Target, a bacterial (S)-ureidoglycine aminohydrolase cupin domain-containing protein: MIRSFDAWEPVLRHTLASPDKNRSGEVTTAVEALATEGDMEVGVWEHSVGVSTEVEVEEVFFVLSGRGTVTCDSGGRIDLAPGVVGLLPMGAQTTWTVTEPLRKVWITLS

Starting binder, a 116-residue nanobody: QVQLVESGGGLVRTGGSLRLSCAASGSTSYLGAMKWYRQAPGLQREWIATIASDGRTSYASSVEGRFTGSRENEETVYLYLNNLEPEDTAVYYCEVLNLDEKRSYWGQGTQVTVSS

Predicted complex (target, then binder):
């Protein structure tokens, strides 16, 4: 059966990003899964203004709102704005520099 | 920070049934769907079932109709294996993604052996 979810509807509860990822010290993040099909999982994620780091899983994301950049230690940069689609390979070591509160849809595979 | 423990494997005859369980412990606040995989000798690991946080299930075509997943609670799921065939012989693993850590956790696996 086909299904849909409103990626804007969830109100996410933020928590302070863990100290080892919180480069600027004040970043809060929130995450919620929306759906699963097979080994695919879909959800939403938010990141407050500030700088964080991450070791990524394989992911496709779609920016709903916000602005900033994500850079990878191995090279590459994505300028984040509404409508941007990004691809993150497994194990990418990234830095997220968010200048307007960011909300994205994400899709991962195990 | 998350530990998964599978149990319930064993030796069973063709046509038999087993119930596997997977229990998560540790930092369980941000777990995604709990998934079952299996790996037969010499083959790649195969996804077989997903039990979502809301209890919805999906199955690989190779096991659909014979295997049934269920969720006991946020940390524990079951996989009922029915009408087992020798081709179902494998180590069965559970896996979960911690959505905040962006890290998959795997159990050590439980052996299922189906004899003729």
């Amino acid at each position: 059966m086909i299904r849909s979810f409103d990626a804007w509807e969830p109100v996410l509860r933020h928590t302070l990003a863990s100290p080892d990822k919180n480069r600027s010290g004040e970043v809060t993040t929130a995450v919620e899964a929306l759906a699963t099909e097979g080994d695919m999982e879909v959800g939403v994620w938010e990141h407050s203004v500030g700088v964080s780091t991450e070791v990524e899983v394989e992911e496709v994301f779609f920016v709903l709102s916000g602005r900033g950049t994500v850079t990878c230690d191995s090279g590459g940069r994505i300028d984040l704005a509404p409508g941007v689609v990004g691809l993150l390979p497994m194990g990418a070591q990234t830095t997220w520099t968010v200048t307007e509160p960011l909300r994205k849809v994400w899709i991962t595979l195990s | 920070q998350v530990q998964l423990v599978e149990s319930g494997g064993g030796l069973v005859r063709t046509g038999g049934s087993l119930r596997l369980s997977c229990a998560a412990s540790g930092s369980t606040s941000y777990l995604g769907a709990m998934k079952w995989y299996r790996q037969a000798p010499g083959l790649q690991r195969e996804w077989i079932a997903t039990i979502a946080s809301d209890g919805r299930t999906s199955y690989a075509s190779s096991v659909e109709g014979r295997f049934t997943g269920s969720r006991e609670n946020e940390e524990t799921v079951y996989l009922y294996l029915n009408n087992l065939e020798p081709e179902d012989t494998a180590v069965y693993y559970c896996e979960v993604l911690n959505l905040d850590e962006k890290r998959s956790y795997w159990g050590q696996g439980t052996q299922v052996t189906v004899s003729s």

The site is mostly β-strand. It offers a hydrophobic patch at target V31, A33 and W106, an acidic cluster at E54, E56 and E59, the stretch from T36 to E41, and the end of the chain at T108 to S110. Numbering is sequential along each chain and follows no antibody scheme. Every structure and outcome here is a computed prediction, with no assay behind it. Each round modifies the incumbent, the best design so far.

Round 1 makes K102R in CDR3, and the computed effect on binding is negative. The binder's lysine lies against target E54 and V57 and forms salt bridges with E56 and E59, close to target K104. The arginine variant cannot be placed reliably. Since the charge is conserved, the difficulty may be the size or shape of the guanidinium group.

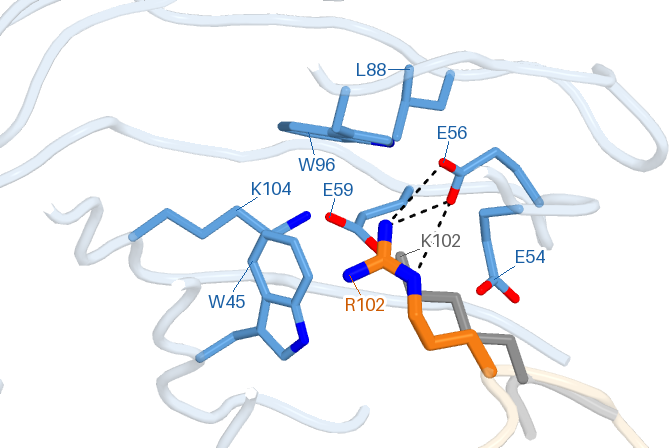
K102R near target E54, E56, E59 and K104, with the old side chain gray, the new one orange and target residues blue. In every panel, a dashed line is a polar contact in that particular model; the text follows the consensus of the predictions, so the two can differ.

Round 2 pairs A33T in CDR1 with A52T in CDR2, and the binder's predicted hold loosens. Both alanines rest on target T36, and with the threonines no dependable pose emerges. Two β-branched side chains might crowd that spot, though neither can be blamed individually.

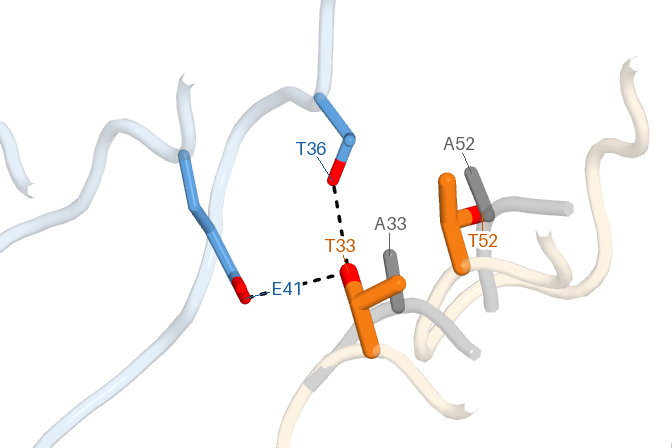
A33T and A52T beside target T36 and E41.

Should round 3's K102N be adopted, the target is expected to be held more weakly. Asparagine is short and neutral, so it cannot reproduce the lysine's salt bridges to target E56 and E59. That is a plausible cause, although the variant's own contacts are uncertain.

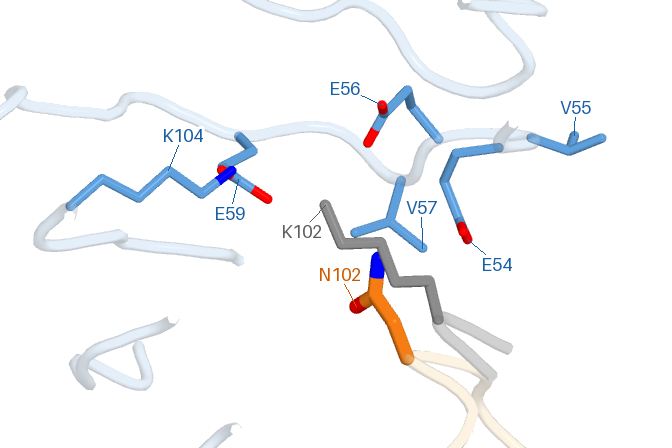
K102N laid onto the earlier design's pose, with target E54, E56, V57 and E59.

The thing to know about A33K, in round 4, is that it weakens the modelled interaction. The binder's alanine touches target T36 and hydrogen bonds through its backbone to E41. Lysine might seem a natural partner for that glutamate, but the complex becomes ill defined, so a nearby opposite charge is apparently not enough.

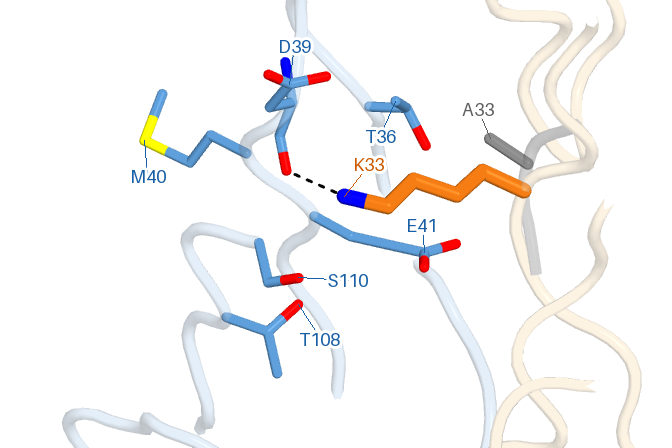
A33K among target T36, D39, E41 and T108.

Round 5 tries G32V in CDR1, which computes as unfavorable for binding. The glycine only grazes target E41, and the valine variant has no trustworthy placement. So little contact hardly explains the loss; glycine may permit a loop conformation that valine resists.

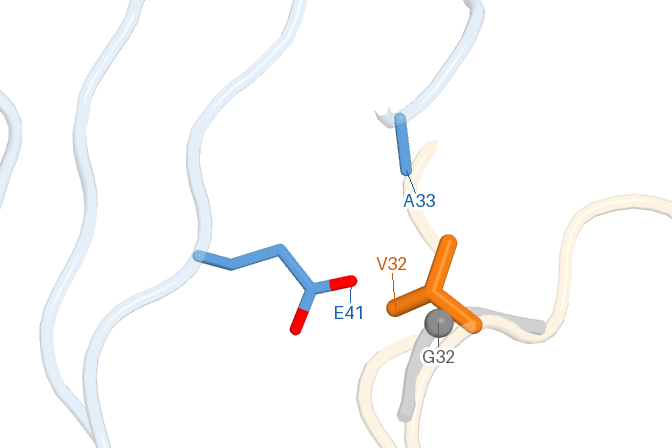
G32V near target A33 and E41.

With R56V in round 6, the predicted hold tightens, and this variant replaces the starting design as the incumbent. The CDR2 arginine lies against target R3, positive charge beside positive charge, whereas valine is neutral and scarcely reaches it. Relief of that repulsion is the likely benefit. Elsewhere, binder L97 settles against target T108, and binder A33 loses its packing with target T36.

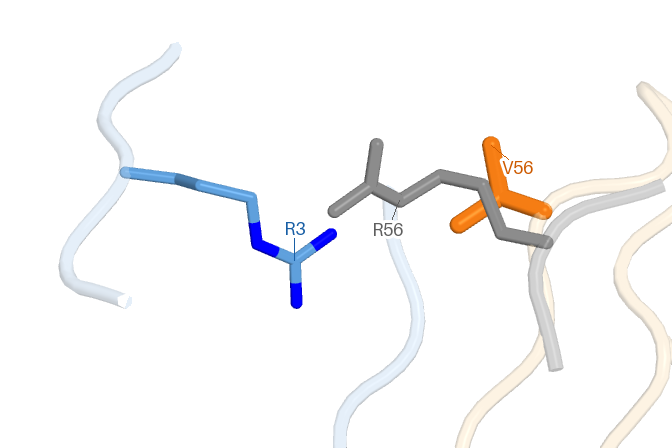
R56V beside target R3.

Round 7 introduces G32K, and the target is predicted to be held far more weakly. The glycine's glancing contact with target E41 gives way to no credible pose, let alone a salt bridge. Two quite different side chains have now fared badly here, which suggests a constraint of space or backbone geometry.

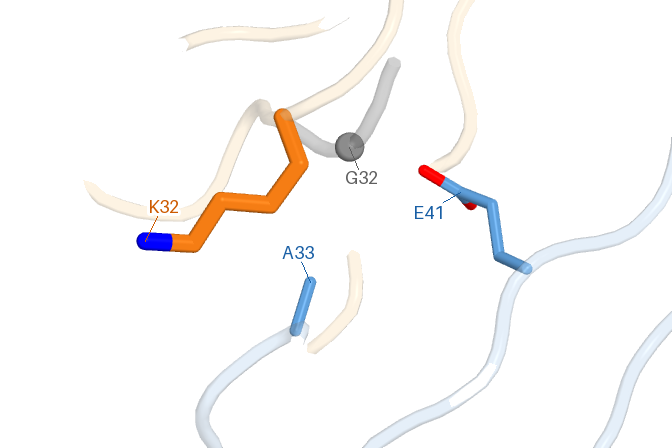
G32K with target A33 and E41.

Round 8 combines S58P in CDR2 with D100N in CDR3, and the pair weakens the modelled interaction. Proline sits against target G38, which the serine only brushes. Binder D100 makes a backbone hydrogen bond to target K21, while the asparagine merely skims K21, T29 and V31. The lost bond may outweigh the new packing, or proline may strain its own backbone; this round cannot separate the two.

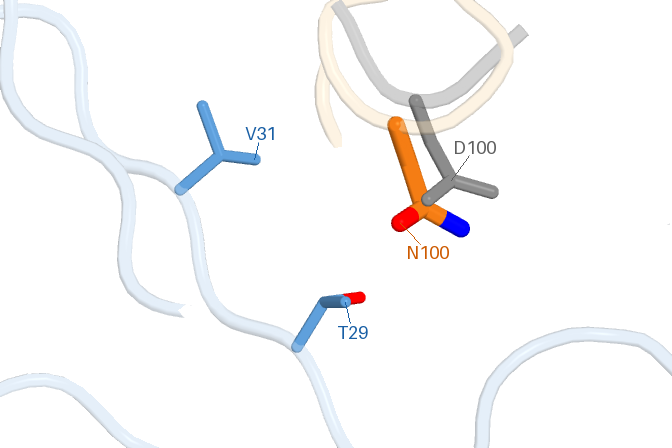
D100N near target T29 and V31.

Against the incumbent, round 9's A52E computes as strongly negative for binding. The alanine is just in reach of target T36, and the glutamate variant finds no settled position. A long, charged side chain may be hard to accommodate there. The earlier pair containing A52T is also consistent with limited room.

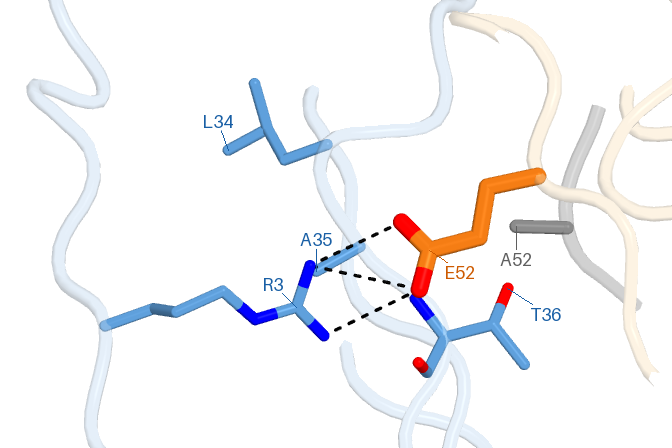
A52E near target R3, L34, A35 and T36.

With S104R in round 10, the predicted hold tightens greatly. This CDR3 serine has no consistent contact with the target. Arginine reaches the end of the target chain, hydrogen bonding to T108, S110 and the backbone of L109, and lying against S110. Its length and multiple hydrogen bond donors appear to turn an idle position into an anchor, even though binder L97 loses its packing with target T108. The incumbent now carries R56V and S104R.

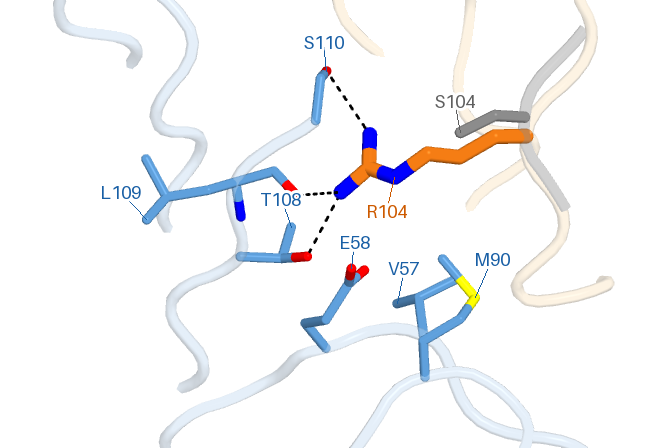
S104R with target M90, T108, L109 and S110.

Should round 11's G32P and R104K be adopted together, the target is expected to be held more weakly. The binder's new lysine keeps the bond to the backbone of target L109 and touches M90 and S110, but lacks the hydrogen bonds to T108 and S110. Proline presses on target E41, while neighboring binder A33 loses its backbone bond to that residue. Binder T50 also loses its packing with target T36.

There are gains: binder Y30 meets target V31, binder A33 returns to target T36, and binder S58 bonds to the backbone of target G38. The missing hydrogen bonds probably count for more, but either substitution could be responsible.

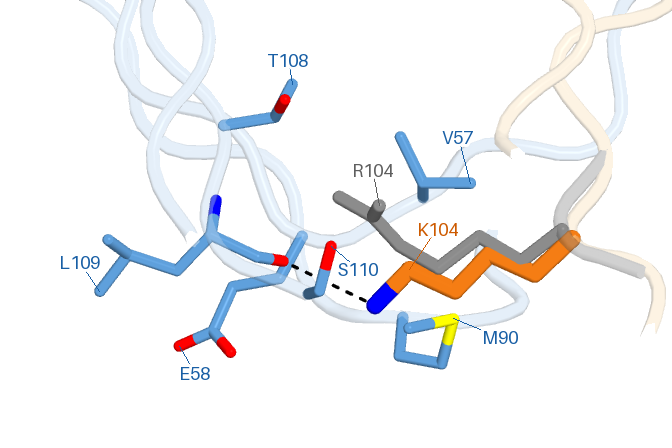
R104K with target M90, T108, L109 and S110.

Round 12 makes L97I in CDR3, which greatly weakens the modelled interaction. The leucine makes only light contact with target E41, V57 and T108, yet its isomer leaves the binder without a reliable placement. The contacts do not explain this, though branching closer to the backbone might disturb the loop.

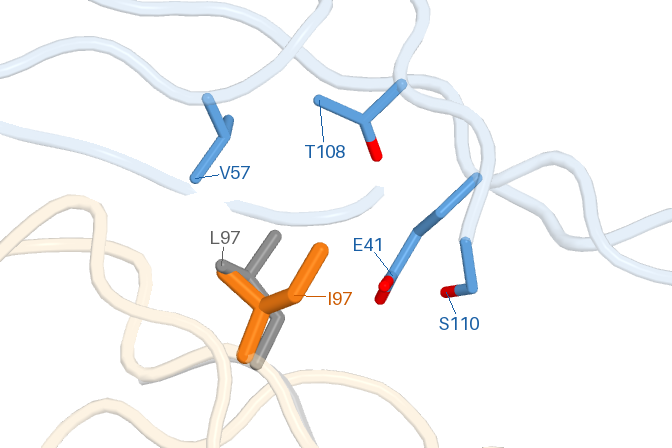
L97I among target E41, V57, T108 and S110.

Round 13 pairs A33Y with D100I, and the computed effect on binding is positive. The tyrosine keeps the alanine's backbone bond to target E41, spreads over target A33, A35, T36 and E41, and hydrogen bonds to the backbone of target L34 and A35. Isoleucine retains the bond to target K21, which needs only the binder's main chain. Binder K35 gains packing with target E41 and loses its bond to the backbone of D39.

A flat ring with a hydroxyl suits a surface of small side chains and accessible backbone. Still, neither substitution is tested alone, so the credit belongs to the pair, and both join the incumbent.

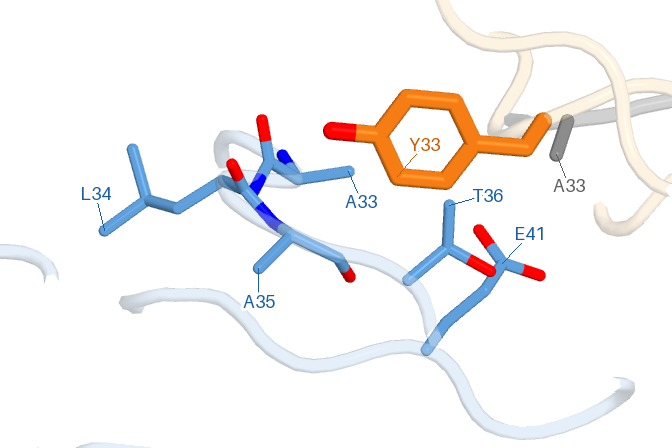
A33Y alongside target A33, L34, A35, T36 and E41.

With L99V in round 14, the predicted hold loosens sharply. This CDR3 leucine occupies the hydrophobic patch of target V31, A33 and W106, and the valine variant yields no convincing complex. One carbon shorter, valine probably cannot cover the patch from the same backbone position.

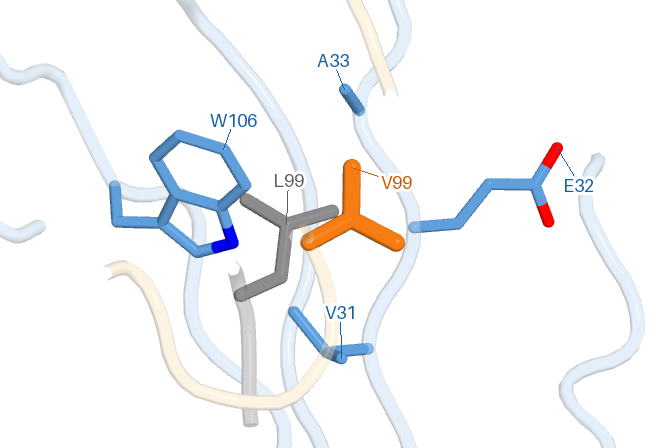
L99V laid onto the earlier design's pose, with target V31, A33 and W106.

Round 15 brings Y33L and R103K, and the target is expected to be held far more weakly. Binder R103, in CDR3, only brushes target V57, whereas Y33 is closely engaged with the target strand from A33 to T36. The variant's pose is unresolved, but leucine has neither the ring nor the hydroxyl. That makes Y33L the natural suspect, without clearing R103K.

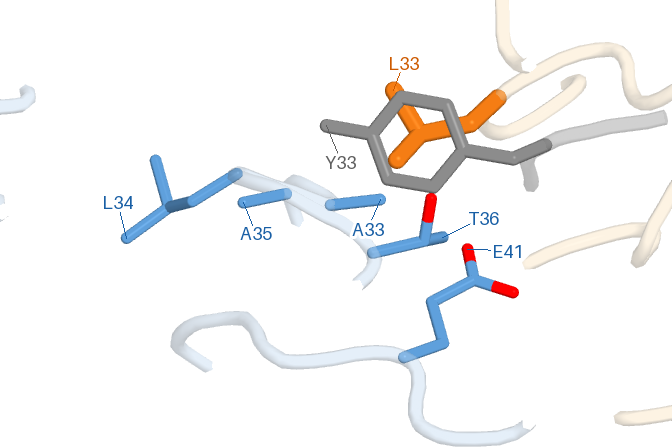
Y33L alongside target A33, L34, A35, T36 and E41.

Round 16 applies K102R to the present incumbent, and it weakens the modelled interaction. This time the contacts can be read. Arginine keeps the salt bridges to target E56 and E59 and adds one to E54, and binder K35 regains its bond to the backbone of target D39. These gains do not account for the result. Both side chains sit near target K104, and the bulkier arginine may fit that mixed-charge setting less comfortably.

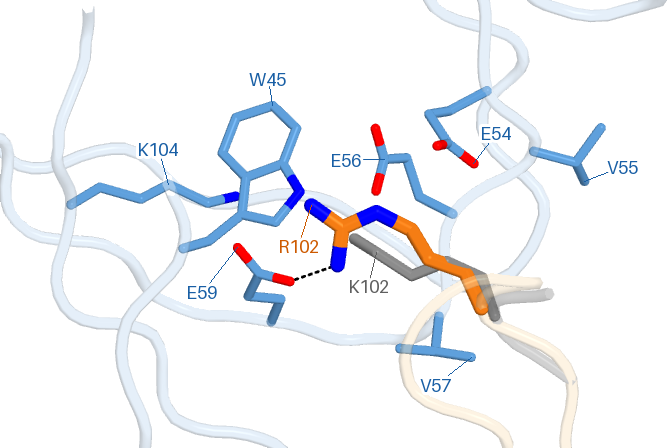
K102R among target E54, E56, E59 and K104.

In round 17, L97M computes as strongly negative for binding. Methionine leans on target E41, which the leucine only grazes, and the binder shifts. Binder Y33 loses its packing and backbone bond with target E41, along with its bond to the backbone of A35, while picking up contact with L34. Binder Y30 gains a hydrogen bond to target T15 and packing with V31. Taken with L97I, this suggests that leucine's shape helps set how the binder sits.

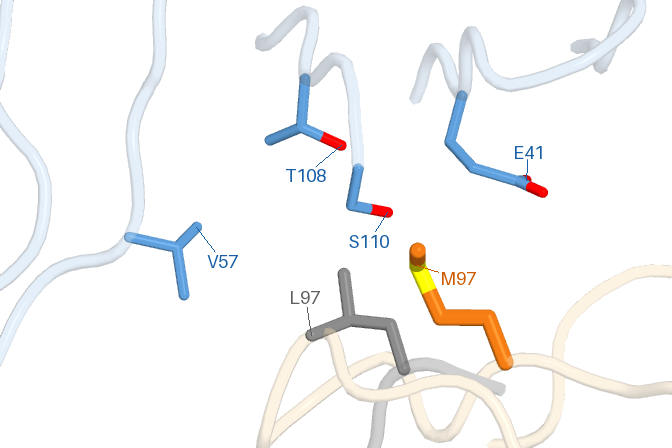
L97M among target E41, V57, T108 and S110.

The best design overall is the incumbent from round 13, carrying A33Y, R56V, D100I and S104R. It is predicted to bind far better than the starting nanobody, and its interface is modelled with confidence.

Final sequence: QVQLVESGGGLVRTGGSLRLSCAASGSTSYLGYMKWYRQAPGLQREWIATIASDGVTSYASSVEGRFTGSRENEETVYLYLNNLEPEDTAVYYCEVLNLIEKRRYWGQGTQVTVSS

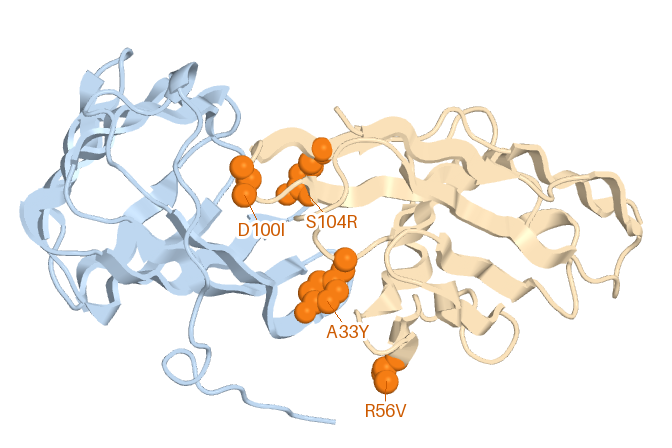
The whole final complex, with the target pale blue, the binder pale orange and the side chains of A33Y, R56V, D100I and S104R as orange spheres.

The predictions favor a binder with arginine at 104 to hydrogen bond with target T108 to S110, leucine at 99 to cover target V31, A33 and W106, and lysine at 102 to pair with target E56 and E59. They also favor tyrosine at 33, lying along the target strand from A33 to T36, in company with isoleucine at 100. Binder position 56 does better with neutral valine than with a positive charge facing target R3.

Several supporting contacts are present but never varied. Binder K35 forms a salt bridge with target E41, binder W47 and T50 engage the loop around target G38, and binder Y37 and E95 hydrogen bond to target S110.

The predictions argue against replacing binder G32, enlarging A52, shortening L99, or exchanging L97 for isoleucine or methionine. Light contact does not make a position free to change, and conservative swaps deserve caution, because this surface appears to select for side-chain length and shape as well as charge.